# Designing a nanobody against a molybdopterin-binding domain from *Halomonas*

The target is an oxidoreductase molybdopterin-binding domain-containing protein from *Halomonas*, and the sequence here may be one domain of it. The binder is a 116-residue nanobody. No laboratory measurement lies behind this account: the structures and the binding outcomes are all computed.

Target sequence: MAATVLRRYMRSYPWRSWVLGVGLGVLLTPTTSMAETLRLIDGDDTKAISVDQLRQQSNHQFDLFDPYQGESVTMRGMPFKDFLTRHFGRVPTTLSFTAWDGYQVTLDGWEDANWYLVTIEDDQPLTLRSRGPVRLVERDYANRDVNNLREFNNWIWMIRSIEAVGSS

Starting nanobody: QVQLQESGGGLVQAGGSLRLSCAASGNTDDIFSLGWYRQAPGKEREFVAGISGGGTRYADSVKGRFTISRDNAKNTVYLQMNSLKPEDTAVYYCAAFTDDKVELYWGQGTQVTVSS

Modelled complex:
């Protein structure tokens, strides 16, 4: 039990397991992070934006009852419509999303200003284990039944790539 | 390394049910997502269901009929398949995704055949 927990901690945070004895406050080896990027695909154009950059741009904060977690969460993110305009130069009608675990979905309706890319929940950066590093949620879902997750099927987590589909 | 062992496949009549199991072993601490894929003859392997820290999700073709669940104590993921249709006939593969290199591991697959 204890050895398994320690091993998981070391593998999930690829810290070198030693601590330097200098009295400067923090002498931990840097965590070796996976290079985490969000890929954006528009026809022949492919680019990657770092998750760190997305976190720095996540300047909109709101409280939301998250039906998938069954509790209220303080989220930080950015308006998805603004993100699309910035990176695609337009709001594409149809987007295809791929998650880090291979889930793929094609959806439309992106003129709706309710969509937010979320990178931080309860002041913690999202990770692959916590629905991240990038999620897509609706800030206002009106009268939907939070106990009926089918009404939230268009929320996406663990986003790896976003592709503009077709001529839009 | 992660090893995955599927079981529970077989022959069943339309409208019937099967429960697939996938036991994970090896370096399971690195796994961030477990799921089920399927491949029908002549078709590409397709996502069926997944379970991760974000919850569960399902392909549109199986929503309401299939349920994925996990027993963390046994490092085992299950796929309960109800109201089976001939279109569900495929080899079902368990998949594990690990987060230190975002690597994908597959089981050997288990055949599900849904008759008439």
């Amino acid at each position: 039990m204890a050895a398994t927990v320690l091993r998981r901690y070391m593998r999930s945070y690829p810290w070198r397991s030693w601590v330097l004895g200098v009295g400067l406050g923090v002498l931990l080896t840097p965590t070796t992070s996976m290079a985490e990027t969000l890929r954006l695909i528009d026809g022949d154009d492919t680019k990657a934006i770092s998750v760190d950059q997305l976190r720095q741009q996540s300047n909109h904060q709101f409280d939301l009852f998250d039906p998938y977690q069954g509790e209220s969460v303080t989220m930080r993110g950015m308006p998805f419509k603004d993100f699309l305009t910035r990176h695609f130069g337009r709001v594409p009608t149809t987007l295809s999303f791929t998650a880090w675990d291979g889930y793929q979905v094609t959806l439309d309706g992106w003129e709706d200003a309710n969509w937010y890319l979320v990178t931080i929940e309860d002041d913690q950066p999202l990770t692959l284990r916590s629905r991240g590093p990038v999620r897509l949620v609706e800030r206002d879902y009106a009268n939907r039944d939070v106990n009926n997750l089918r009404e939230f099927n268009n929320w996406i987590w663990m986003i790896r790539s976003i592709e503009a589909v077709g001529s839009s | 390394q992660v090893q995955l062992q599927e079981s529970g496949g077989g022959l069943v009549q339309a409208g019937g049910s099967l429960r697939l199991s996938c036991a994970a072993s090896g370096n399971t601490d690195d796994i961030f997502s477990l799921g089920w894929y399927r491949q029908a003859p002549g078709k590409e392997r397709e996502f069926v269901a997944g379970i991760s820290g974000g919850g569960t999700r399902y392909a549109d073709s199986v929503k309401g009929r299939f349920t994925i669940s996990r027993d963390n104590a046994k490092n085992t993921v299950y796929l309960q398949m109800n109201s089976l249709k001939p279109e569900d006939t495929a080899v079902y593969y368990c998949a594990a995704f690990t987060d230190d290199k975002v690597e994908l591991y597959w089981g050997q697959g288990t055949q599900v055949t849904v008759s008439s």

Residues are numbered sequentially along each chain, not by an antibody scheme.

In the starting model, all three binding loops (CDRs) and part of the framework touch the target. In CDR1, the backbones of D29 and D30 hydrogen-bond to the target's R129, F32 packs against W100, L128 and M158, and S33 meets D101. The framework adds Y37, on the backbone of D101, and F47, against Y103. In CDR2, S52 reaches W157 and M158, while R57 forms a salt bridge with D101 and lies against Y103 and W157. In CDR3, F97 packs on D101, D99 pairs with R129, and V102 rests on M34 and W100.

Each trial below changes the best design so far, called the template.

## CDR3 beside R129

Trial 1 made the substitution K101T, near the end of CDR3. It underperforms the template in silico, so the starting design stayed in place. K101 had only grazed the target's M34, and T101 has no lasting contact. The binder also shifted, losing the D29 backbone bond to R129 and the packing of S33 on D101. Those losses may matter more than the lysine's own faint touch.

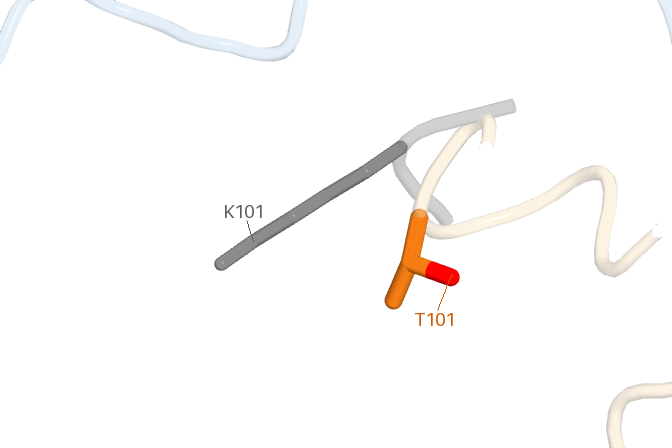
K101T, with the old side chain in gray and the new one in orange; no target residue (blue) is close enough to be drawn. Dashes in these pictures mark polar contacts in a single prediction; a bond that most other predictions lack is treated as absent in the text.

Trial 2 tested D99Y, also in CDR3. The substitution is predicted to be damaging, and the template was kept. D99 had formed a salt bridge with R129, whereas Y99 packs on R129 and L128. The likely reason is charge: an aromatic ring can lie against an arginine, but it does not replace an opposite charge.

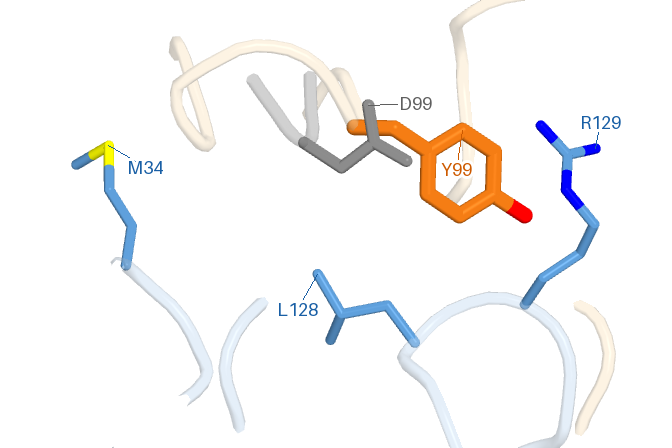
D99Y, shown with target residues M34, L128 and R129.

## CDR1 and CDR2 around R129 and W157

Trial 3 combined D30W in CDR1 with G55L in CDR2. The pair scores above the template and became the new one. W30 makes only slight contact with R129, where D30 had offered a backbone hydrogen bond. L55 packs on Y68, R131 and W157, where glycine had merely brushed W157. The added nonpolar surface at 55 may help, but the two changes came together and the pose moved, so neither can claim the gain.

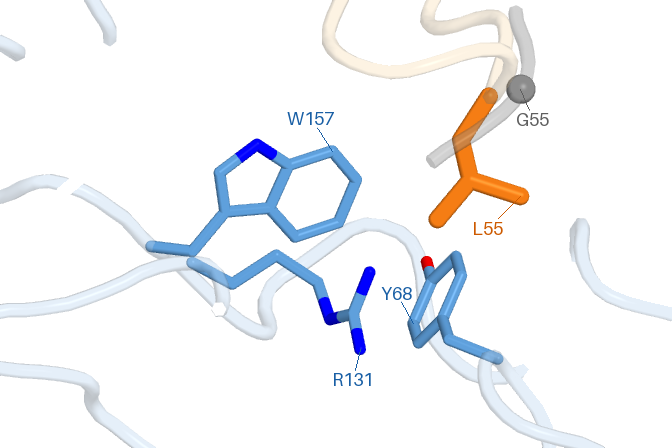
G55L, shown with target residues Y68, R131 and W157.

Trial 4 paired L55S with R57E, both in CDR2. Predicted affinity is far lower, and the template stood. L55 had its new packing, and R57 held the salt bridge with D101 while lying on Y103 and W157. The model gave no trustworthy placement for the variant, so its new contacts cannot be read. Glutamate would put a negative charge near the negative D101, a plausible cause of trouble.

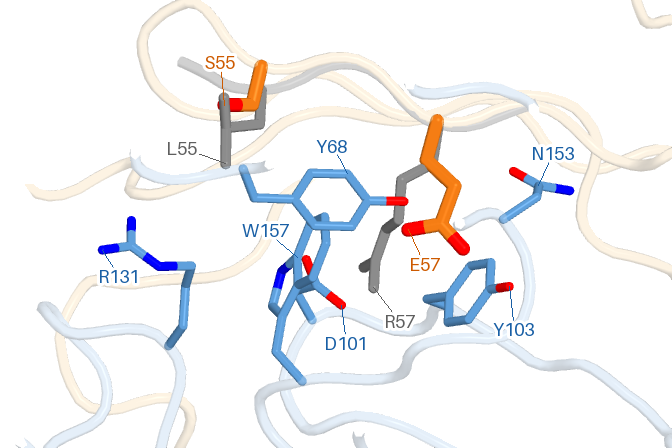
L55S and R57E, shown with target residues Y68, D101, Y103, R131, N153 and W157.

Trial 5 changed R57 alone, to isoleucine (R57I). This too falls far below the template in silico, and it was not carried forward. Again the model settled on no reliable pose. Isoleucine is nonpolar but has no charge to offer D101, which suggests that bulk alone is not enough here. It also shows that a change at 57 can cause a large predicted loss by itself, leaving the part played by L55S in the previous trial unknown.

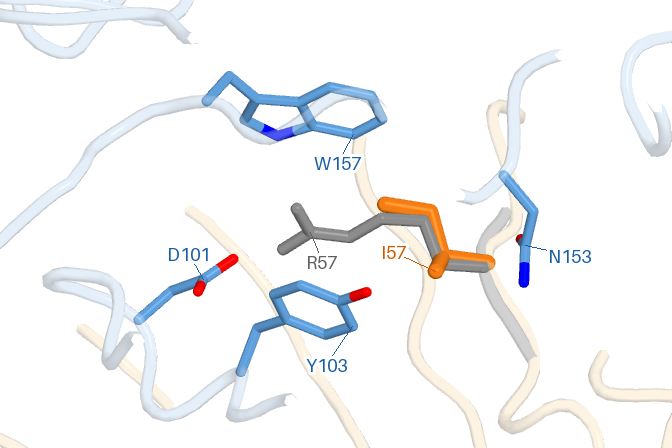
R57I, shown with target residues D101, Y103, N153 and W157.

## CDR3 and CDR1 around D101

Trial 6 joined F97R and D99Q in CDR3. The modelled interface deteriorates severely, and the template was retained. Before the change, F97 packed on W100, D101 and M158, and D99 paired with R129. No dependable pose emerged afterward. The pair gives up an aromatic ring and a negative charge facing R129, either of which could be costly; the trial cannot separate them.

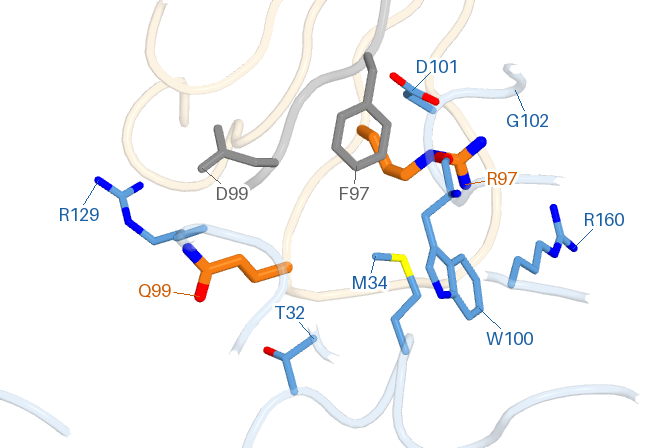
F97R and D99Q, shown with target residues T32, M34, W100, D101, G102, R129 and R160.

Trial 7 replaced a small CDR1 residue with a large aromatic one, S33Y. It strongly outperforms the template in silico and took its place. Both S33 and Y33 hydrogen-bond to D101 and pack on it, so the direct contacts are the same in kind. Tyrosine keeps the hydroxyl and adds a ring, which may fill more space. The pose also shifted: F32 gained L128, and Y37 and F47 gained packing on D101, while S52 lost its bond to D101 and L55 its contact with W157.

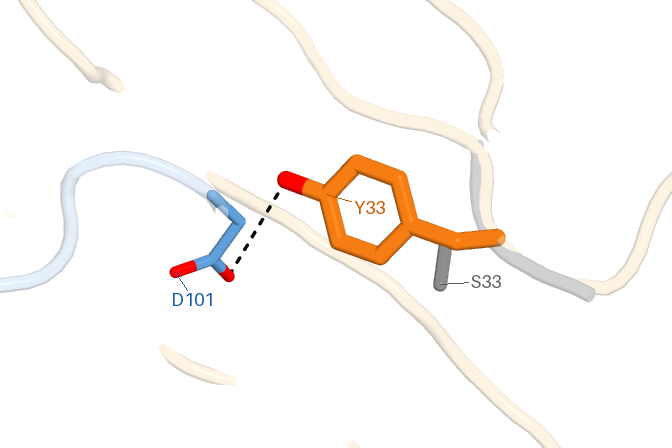
S33Y, shown with target residue D101.

## CDR2, with the end of CDR3

Trial 8 brought together S52Q and R57I in CDR2. The double change is predicted to be highly damaging, so Y33 and the rest of the template were kept as they were. S52 had packed on W157, while Q52 hydrogen-bonds to the backbone of R129. At 57, the salt bridge with D101 and the contacts with W157 vanished, leaving I57 against Y103. Y33 also lost its bond to D101. The missing positive charge is a likely contributor, though the pair cannot be split.

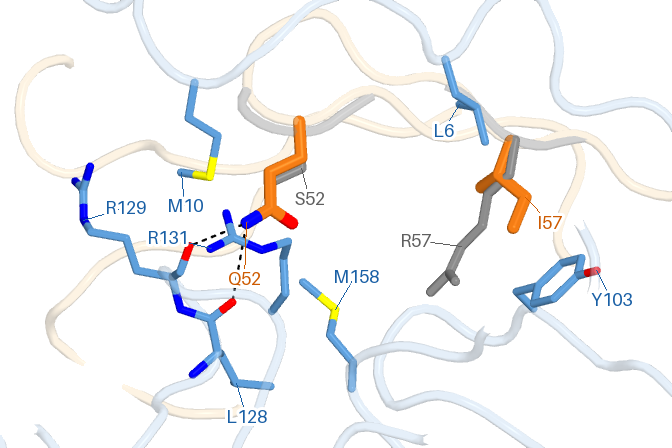
S52Q and R57I, shown with target residues L6, M10, Y103, L128, R129, R131 and M158.

Trial 9 trimmed a CDR2 side chain with L55A. It is predicted to be tolerated, level with the template, which did not change. L55 had packed on Y68 and R131; A55 keeps only Y68, while the backbone of S52 gains a hydrogen bond to R131. Leucine's extra bulk seems to have added little in this pose.

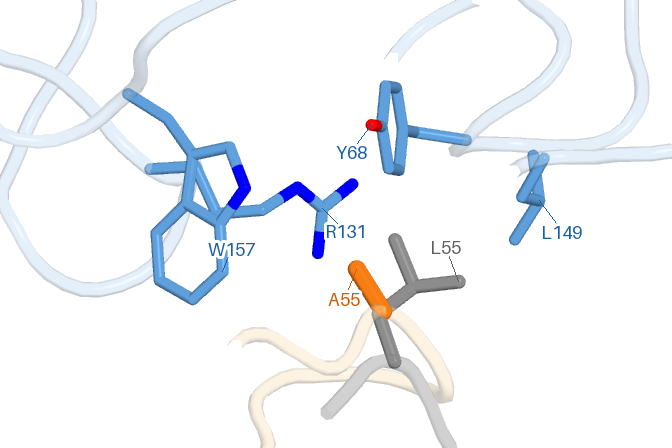
L55A, shown with target residues Y68, R131, L149 and W157.

Trial 10 introduced E103Q at the end of CDR3. It scores about the same as the template, and the design was left unchanged. Neither E103 nor Q103 has a steady target contact. Glutamine is similar in size and still polar, so the negative charge appears dispensable here.

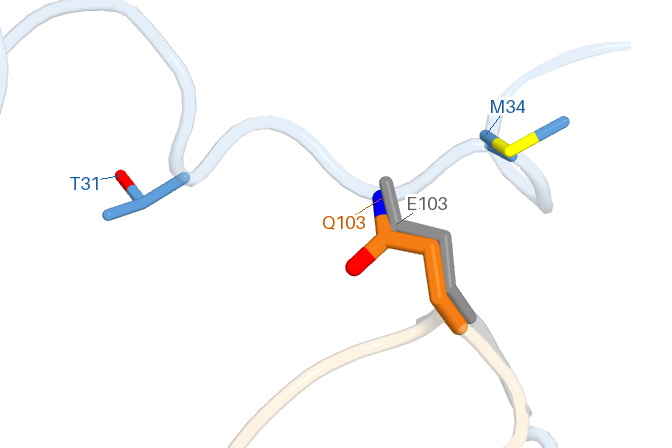
E103Q, shown with target residues T31 and M34.

Trial 11 set S52F alongside L55A in CDR2. The modelled interface improves, and this design became the template. S52 had packed on W157 alone; F52 covers R129, R131, W157 and M158. A55 keeps its contact with Y68, and D99 now packs on R129 as well. Because L55A alone was neutral on the same template, the gain points to the larger aromatic surface of F52, or to the two changes acting together.

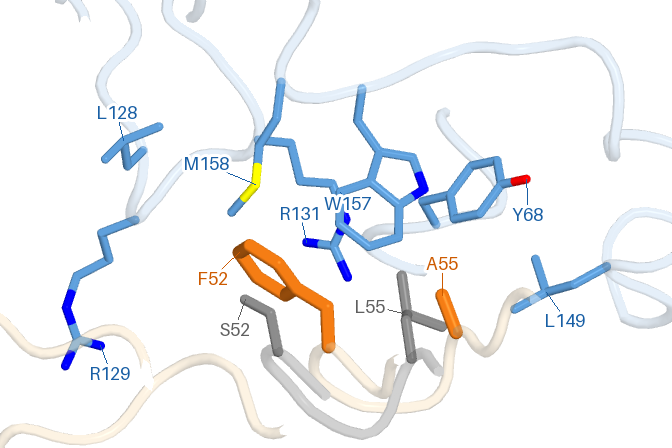
S52F and L55A, shown with target residues Y68, L128, R129, R131, L149, W157 and M158.

## CDR1, CDR2 and the end of CDR3

Trial 12 coupled D29Y in CDR1 with R57Q in CDR2. Predicted affinity is lower, and the template held. D29 had only brushed R129, and Y29 has no lasting contact. Q57 still packs on Y103 and W157, but loses both the salt bridge with D101 and the hydrogen bond to the backbone of W157. Glutamine is polar but uncharged, which fits the decline, although D29Y may share in it.

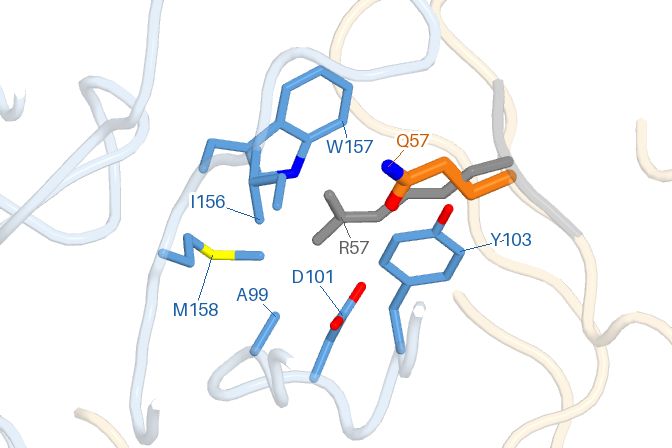
R57Q, shown with target residues A99, D101, Y103, I156, W157 and M158.

Trial 13 put serine at two positions, W30S in CDR1 and K101S in CDR3. The pair is predicted to be tolerated, matching the template without replacing it. Position 30 grazes R129 with either side chain, and position 101 has no steady contact before or after. With so little at stake in the contacts, a flat result is unsurprising.

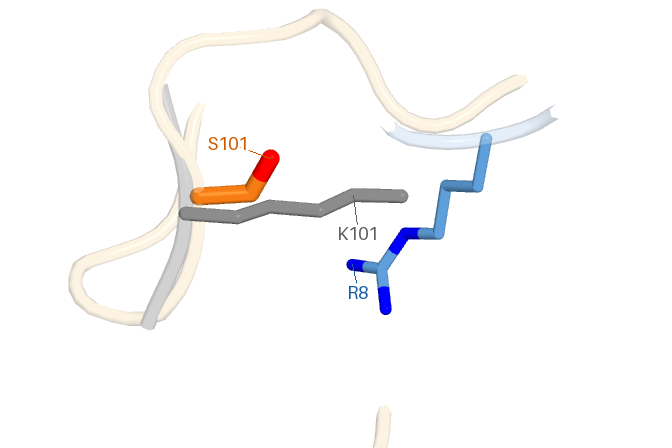
K101S, shown with target residue R8.

Trial 14 altered neighboring CDR3 residues, K101T and V102A. The result is again on a par with the template in silico, which stayed. T101 lightly touches the target's S33, M34 and L128, and A102 packs on W100, where V102 had skimmed L128. D99 lost its salt bridge with R129, but the T98 backbone now hydrogen-bonds to R129, and D100 bonds to T127. These gains may offset the losses.

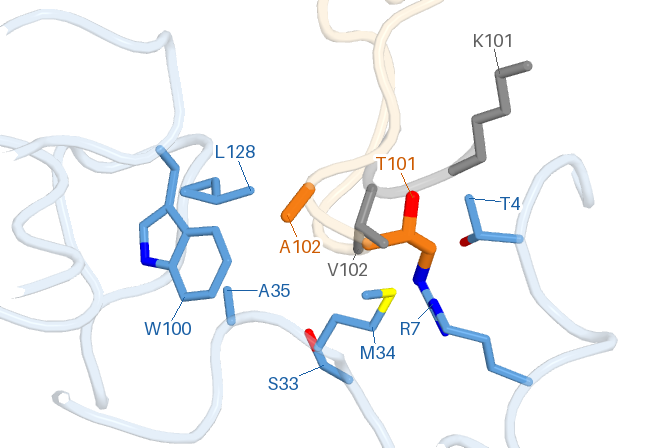
K101T and V102A, shown with target residues T4, R7, S33, M34, A35, W100 and L128.

Trial 15 made the substitution E103L in CDR3. It scores far below the template, which was kept. Neither E103 nor L103 holds a steady target contact, so the direct contacts do not explain the drop. Elsewhere, F52 lost W157, and D99 lost both its packing on R129 and its salt bridge. Swapping a polar side chain for a greasy one may have disturbed the loop.

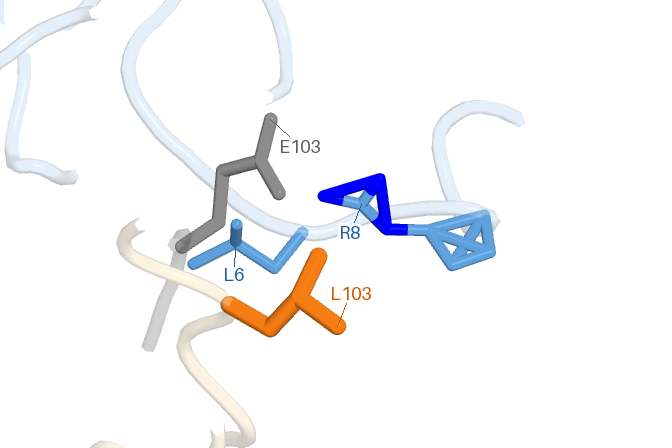
E103L, shown with target residues L6 and R8.

The best design overall is therefore the one from trial 11, which carries D30W, S33Y, S52F and G55A relative to the start and is predicted to be far better than it.

Final nanobody: QVQLQESGGGLVQAGGSLRLSCAASGNTDWIFYLGWYRQAPGKEREFVAGIFGGATRYADSVKGRFTISRDNAKNTVYLQMNSLKPEDTAVYYCAAFTDDKVELYWGQGTQVTVSS

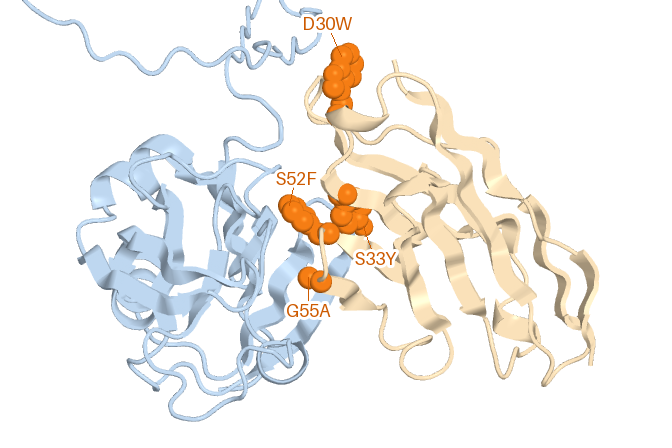
The whole final complex, with the target in pale blue, the binder in pale orange, and the side chains that differ from the start as orange spheres.

## What this target wants from a binder

The predictions favor a positive charge at binder position 57, set against the target's D101 and flanked by Y103 and W157. Every replacement of R57 scored lower, whether acidic, nonpolar or neutral and polar, though only isoleucine was tested alone.

They also favor aromatic side chains at 33 and 52. Tyrosine at 33 meets D101, while phenylalanine at 52 spreads over R129, R131, W157 and M158. F32, Y37, F47 and F97 complete the surface around them, but only F97 was varied, and only together with D99.

At 99, a negative charge suits R129. Tyrosine there did worse, yet trial 14 suggests that neighboring contacts can sometimes make up for a lost salt bridge.

Other positions look more forgiving. Alanine serves as well as leucine at 55, and serine at 30 was tolerated alongside K101S. Position 101 depends on context: threonine hurt in the starting design but not later, when paired with V102A. Position 103 accepted glutamine but not leucine, so it is best kept polar. Above all, the predictions advise against removing the charge at 57 or placing a greasy side chain at 103.